# Shaping a nanobody against heat shock protein 15

Our target was heat shock protein 15 from Saprospirales: MDKVRVDKWLWSVRIFKSRTLASNACKKGHVRVDGQILKPSSFVKRGDLLEVRKNNFNMRFKVVDLIEKRVSAKLAEPCYEDHTPEEELNKFKAWFMNGRAAEFREKGAGRPTKRDRRQIDGFKEGDSMLEQLDWEEEE

Our starting binder was this nanobody: QWQLVESGGGLVQAGGSLRLSCTASGFTIRNALLGWYRQTAGNEREWVAFINVYGSADYADSVKGRFTISRDNAKNTVYLQMNSLKPEDTAVYYCAAANMAYRRGSWGQGTPVTVSS

The predicted pose of the binder on its target:
Amino acid sequence: MDKVRVDKWLWSVRIFKSRTLASNACKKGHVRVDGQILKPSSFVKRGDLLEVRKNNFNMRFKVVDLIEKRVSAKLAEPCYEDHTPEEELNKFKAWFMNGRAAEFREKGAGRPTKRDRRQIDGFKEGDSMLEQLDWEEEE
Amino acid sequence: QWQLVESGGGLVQAGGSLRLSCTASGFTIRNALLGWYRQTAGNEREWVAFINVYGSADYADSVKGRFTISRDNAKNTVYLQMNSLKPEDTAVYYCAAANMAYRRGSWGQGTPVTVSS
Repeated sequence: MDKVRVDKWLWSVRIFKSRTLASNACKKGHVRVDGQILKPSSFVKRGDLLEVRKNNFNMRFKVVDLIEKRVSAKLAEPCYEDHTPEEELNKFKAWFMNGRAAEFREKGAGRPTKRDRRQIDGFKEGDSMLEQLDWEEEE
Repeated sequence: QWQLVESGGGLVQAGGSLRLSCTASGFTIRNALLGWYRQTAGNEREWVAFINVYGSADYADSVKGRFTISRDNAKNTVYLQMNSLKPEDTAVYYCAAANMAYRRGSWGQGTPVTVSS
């Protein structure tokens, strides 16, 4: 297999939760290669550098392997490399550093206290990134 | 399911060293942003170290020059090398991982570190 539809590939590697979401992102001009917008039916190949805008992040992914069926996170993650520019990662870094990642779903791990939760929520109550992010809990 | 398991904590004398490990299962760390945090009794959790997908690291001022974060993608493991330890470094240490593509994150359960005088 030497090419896959971009909407199908984005869904298959779990960058989008559904094929409809991936297709809509393409239609909105949020998926590009070399500055050119890809249609949902456009093909990607190994080595392509996809620019994906999602929830105010301009991410960039190198296509490493092609799949056309949605797989588990463990099988999906080797199919791409995150090449997001470090400047863009810095938008998430401050969020991560201030313990906003602590509001991710946890499994038996150290937990924020009630006070810690108030401080996290009070960082920007109207602008909380965790409330705006589509955090995936599948698998 | 995403899981992170810390190990390597324990009791050490001031001036000593420890190496913490955090091994991921259910996902690969290759595309993850990784960090270490610590928490002392009665205090807020404090960020300690961060490493991005390119291997660029950043540290809290209190640990710069003494702690080194690193990642080994082949072993699916992130490390915190802690040198010149001080009693003030006594805490439970947690690793954390986030993948921006999935917008998914996870915490470990923590590993206690005690630095005695």

The site spanned helices, strands and loops of the target. The binder's first recognition loop, CDR1, hydrogen-bonded along target residues Glu77 to Asp82, and CDR2 continued from His83 to Glu86. CDR3 and nearby framework residues covered an aromatic surface that included target Phe57, Phe92 and Phe96.

All structures and outcomes here were computed rather than measured, so please take every effect on binding as a prediction. A script chose the replacements, and each mutant was compared with the best so far, the working design. Numbering is sequential along each chain and follows no antibody scheme.

## 1. N99L

With N99L, predicted affinity was neither gained nor lost, and the working design stayed. In CDR3, Asn99 had only grazed target Glu77, Tyr80 and Trp135. Leucine rested against Glu77, but the binder shifted and its Tyr102 lost a hydrogen bond, perhaps cancelling any benefit.

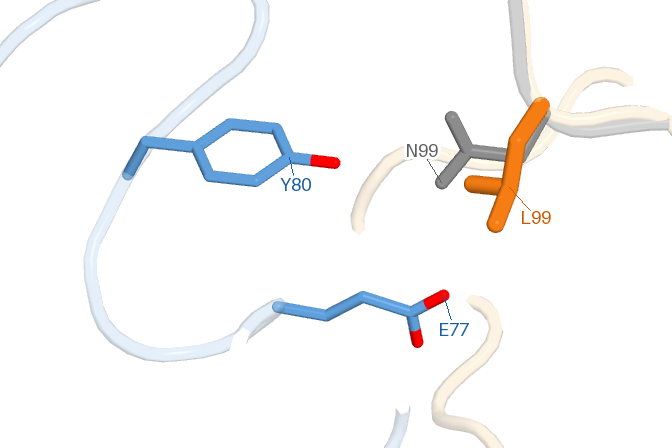
N99L is shown with the old side chain in gray, the new in orange, and target Glu77 and Tyr80 in blue. Only one of the repeated predictions is pictured each time, with dashes for its possible hydrogen bonds; the discussion ignores those that don't recur across predictions.

## 2. Y102R+R104N

The computed binding outlook for Y102R+R104N was likely neutral, and neither replacement was kept. Binder Tyr102 had contacted target Arg14, Ala73 and Glu77. Arginine reached Glu136 but put a positive charge beside Arg14. At binder position 104, asparagine gave up hydrogen bonds to the backbone of target Glu136 and Glu138. The contacts did not explain why this cost so little.

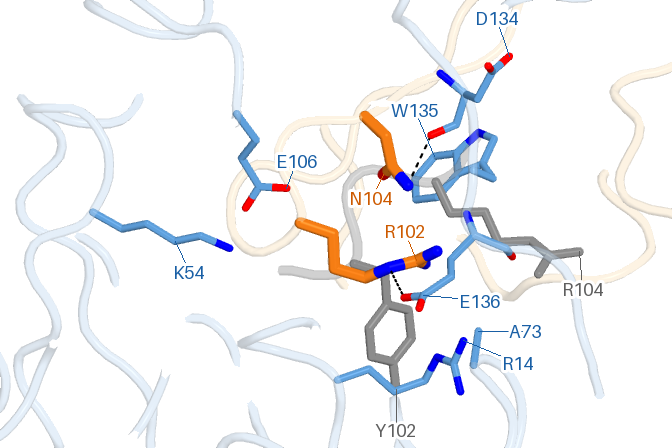
Y102R+R104N appears with target Arg14, Ala73, Trp135 and Glu136.

## 3. A98G+Y102T

For the binder carrying A98G+Y102T, association was predicted to be favored, and this mutant became the working design. Binder Ala98 had leaned on target Phe92 and Phe96, whereas glycine just brushed Phe96. Binder Thr102 kept target Arg14 but released Ala73 and Glu77. The binder moved, so smaller residues may have let CDR3 settle more comfortably, though we cannot credit either replacement alone.

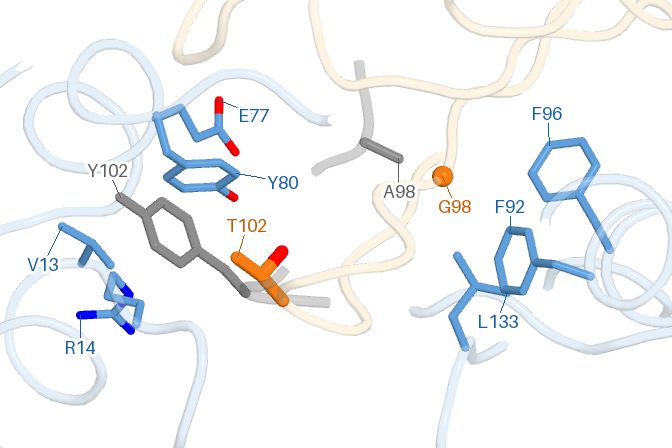
A98G+Y102T appears with target Arg14, Glu77, Phe92 and Phe96.

## 4. R103M

The modelled effect of R103M was favorable for binding, and it was carried forward. In the working design, Arg103 of CDR3 had packed only against target Trp135. With another shift in pose, methionine lay against target Phe57, Phe92 and Trp95. A flexible, nonpolar side chain probably suited this aromatic patch, where burying a charge would be costly.

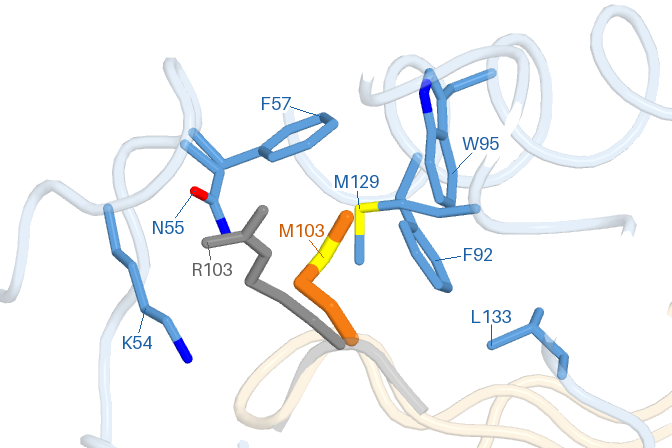
R103M is drawn with target Phe57, Phe92 and Trp95.

## 5. Y54P

As a variant of the working design, Y54P was predicted to be a far weaker binder, and it was dropped. Tyr54 in CDR2 had hydrogen-bonded to the backbone of target His83 and Thr84 while lying against them, Glu86 and Leu89. Proline retained only Leu89. It lacks tyrosine's reach and cannot donate a hydrogen bond, which probably accounted for the large loss.

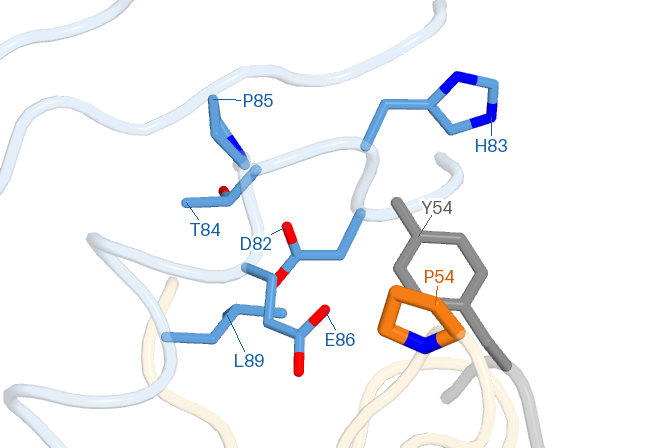
Y54P is drawn with target His83, Thr84, Glu86 and Leu89.

## 6. Y54Q

As a result of Y54Q, predicted affinity fell, so binder Tyr54 stayed. Glutamine preserved the bond to target Thr84 and the packing against Leu89 but lost His83, and binder Asn52 lost its bond to target Glu86. A polar side chain apparently did only part of the aromatic residue's job.

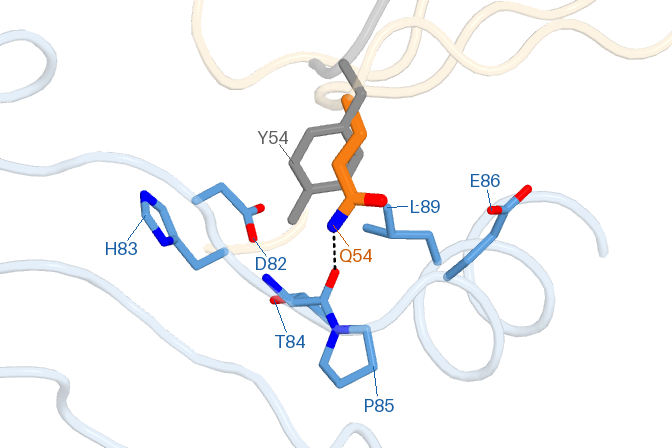
Y54Q is shown with target His83, Thr84, Glu86 and Leu89.

## 7. A101L

The computed binding outlook for A101L was likely negative, and alanine was retained. Ala101 in CDR3 had sat against target Phe61 and Tyr80. Leucine added Ile15, Met59 and a backbone hydrogen bond to Asn55, but left Tyr80. Meanwhile, binder Thr28 and Asn31 lost hydrogen bonds at target Glu77 and Tyr80. The extra bulk seemed to buy local contact at CDR1's expense.

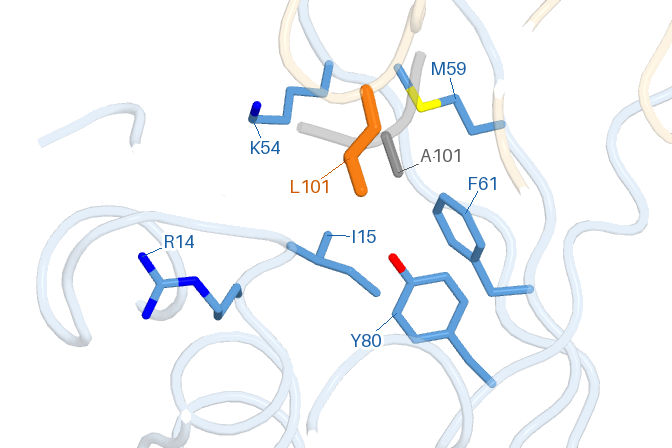
A101L appears with target Ile15, Met59, Phe61 and Tyr80.

## 8. G26N

For the binder carrying G26N, modelled association was on par with the working design, which stood. Gly26 in CDR1 had skimmed target Ala73 and Lys74, and asparagine merely skimmed Lys74. Binder Thr28 traded a hydrogen bond to target Glu77 for packing. Position 26 looked peripheral.

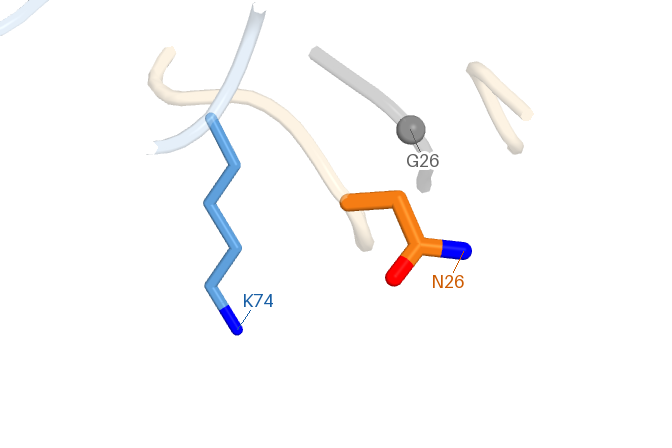
G26N appears with target Lys74.

## 9. N99L

Made on the current working design, N99L had a favorable predicted effect on binding and was kept. Binder Asn99 had made only glancing contact with target Glu77, Tyr80 and Phe92. Leucine again packed against Glu77, this time with no shift or loss elsewhere. The intervening CDR3 replacements had probably changed how the loop accommodated it, a reminder that a replacement's value depends on its surroundings.

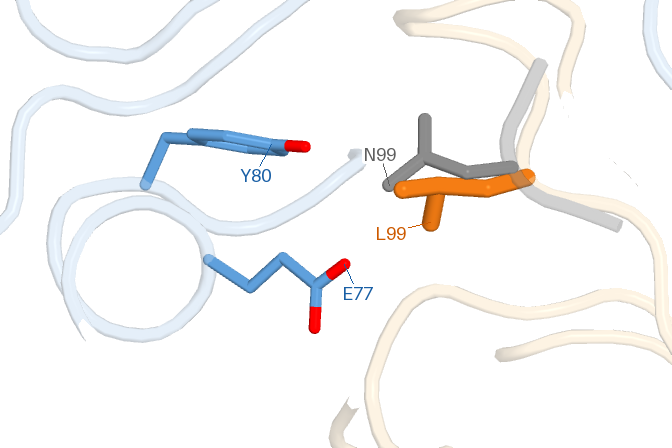
N99L is drawn with target Glu77 and Tyr80.

## 10. M100F

The M100F mutant was expected to be a weaker binder and was set aside. Met100 in CDR3 had nestled among target Met59, Thr84, Leu89 and Phe92. Phenylalanine kept these and added Phe57, but the pose changed. Elsewhere, the binder gained packing at target Leu89 and Phe96 and lost some at Lys93, Met97 and Phe104. The rigid ring may have forced a poorer overall fit.

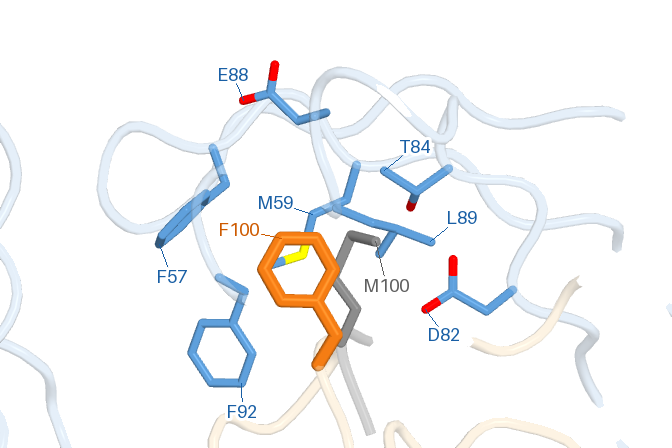
M100F is shown with target Phe57, Met59, Thr84, Leu89 and Phe92.

## 11. M100V

With M100V, predicted affinity declined, and methionine stayed. Valine held target Met59 and Phe92 but lost Thr84 and Leu89, and contacts elsewhere rearranged much as they had with phenylalanine. It was probably too short to span this pocket.

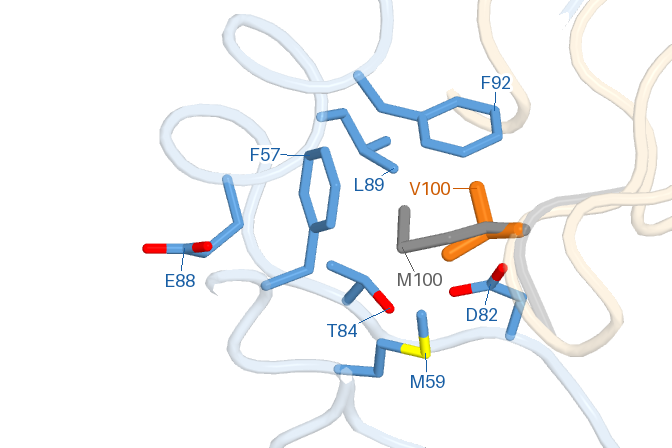
M100V is shown with target Met59, Thr84, Leu89 and Phe92.

## 12. M100L

The modelled binding outlook for M100L was likely neutral, so it was not adopted. Leucine kept target Met59, Thr84 and Phe92 and exchanged Leu89 for Phe57 without moving the binder. Together, these mutants suggested a pocket suited to a nonpolar side chain of about methionine's size.

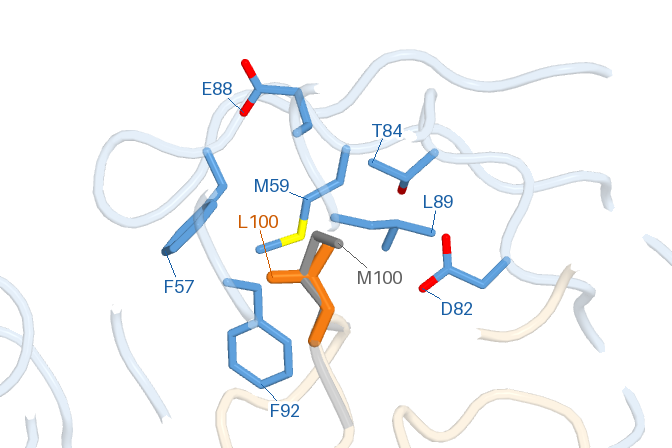
M100L appears with target Phe57, Met59, Thr84, Leu89 and Phe92.

## 13. R104Q

For the binder carrying R104Q, predicted association matched the working design, and arginine remained. Arg104 in CDR3 had rested on target Glu136, while glutamine found no lasting partner. That contact apparently contributed little, despite the opposite charges.

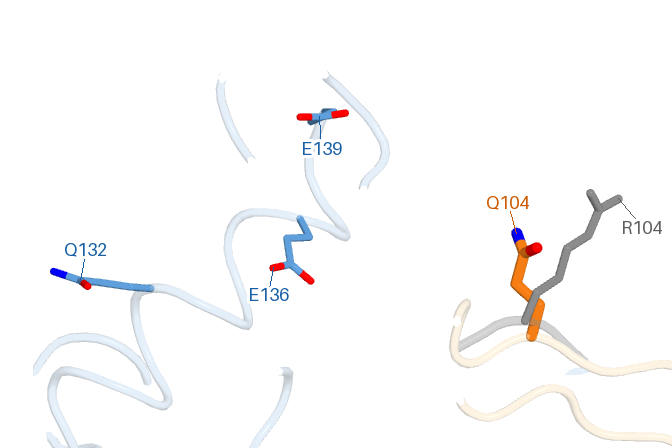
R104Q is drawn with target Gln132, Glu136 and Glu139.

## 14. G105A

The computed effect of G105A on binding was neutral, and it was not carried forward. Gly105 in CDR3 had lightly touched target Phe96 and Arg100. Alanine packed against Phe96 and Trp135, but binder Trp107 came away from target Arg100, possibly an even trade.

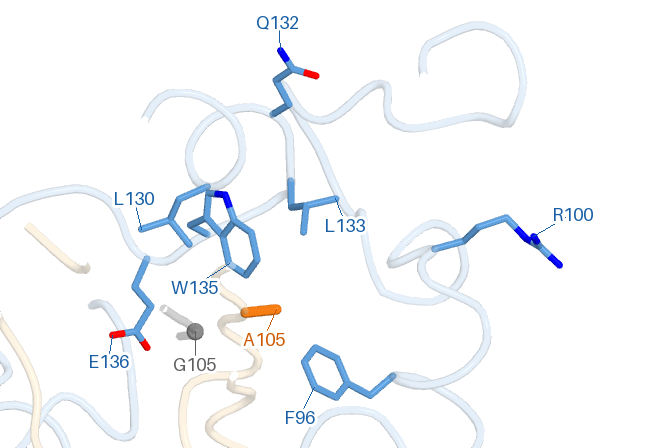
G105A is shown with target Phe96, Arg100 and Trp135.

## 15. A97L

The A97L mutant was predicted to be an equally effective binder, leaving the working design unchanged. At this CDR3 position, alanine and leucine alike scarcely reached target Phe96. Elsewhere, binder Phe27 gained packing while Tyr54 and Trp107 lost some. The larger side chain seemed to offer the target nothing directly.

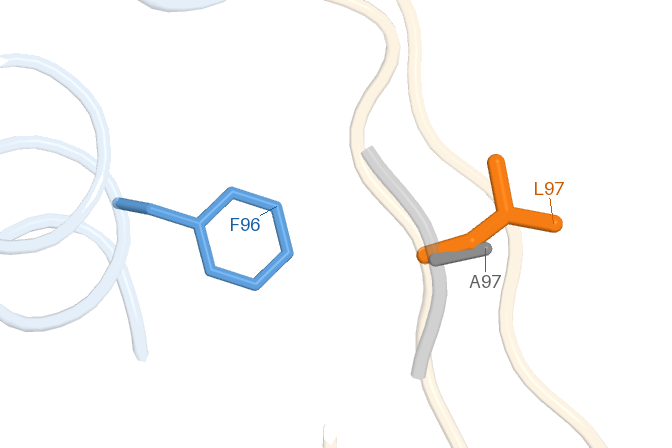
A97L appears with target Phe96.

## What the predictions favored

The best design overall was mutant 9, which carried A98G+N99L+Y102T+R103M and was predicted to bind far better than the start. Its interface was modelled with confidence, and its sequence was: QWQLVESGGGLVQAGGSLRLSCTASGFTIRNALLGWYRQTAGNEREWVAFINVYGSADYADSVKGRFTISRDNAKNTVYLQMNSLKPEDTAVYYCAAGLMATMRGSWGQGTPVTVSS

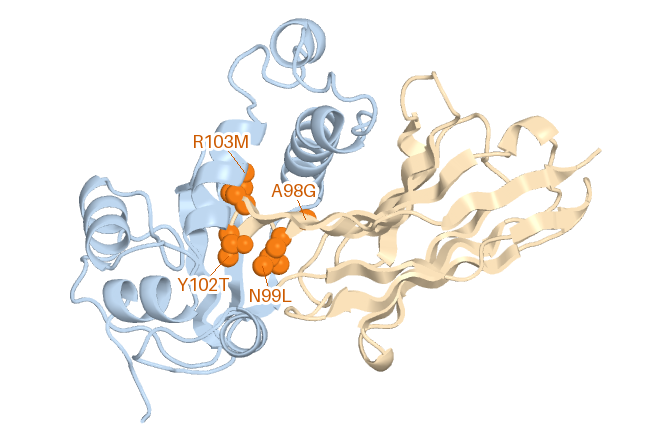
The whole complex is shown with the target in pale blue, the binder in pale orange, and side chains that differ from the start as orange spheres.

So what did this target want? On the polar side, the predictions favored binder Thr28, Arg30 and Asn31 bonding along target Glu77 to Asp82, and tyrosine at binder position 54 reaching the backbone of target His83 and Thr84. Binder Asn52 and Ser56 bonded to target Glu86, and binder Asp58 paired with target Lys93.

On the nonpolar side, binder Leu33, Trp47, Phe50 and Trp107 covered the helical surface around target Phe96. In CDR3, the predictions favored methionine at 103 against the aromatic patch, methionine or leucine at 100, and a small alanine at 101. They also favored Gly98 with Thr102 and, in that remodelled loop, leucine at 99. The replacements tried at binder positions 26, 97, 104 and 105 made little difference.

The predictions argued against giving up binder Tyr54, leaving arginine at 103, enlarging Ala101, or putting a ring or a short branched chain at 100. Extra local contact was no guarantee of better predicted binding, especially when it disturbed the rest of the interface.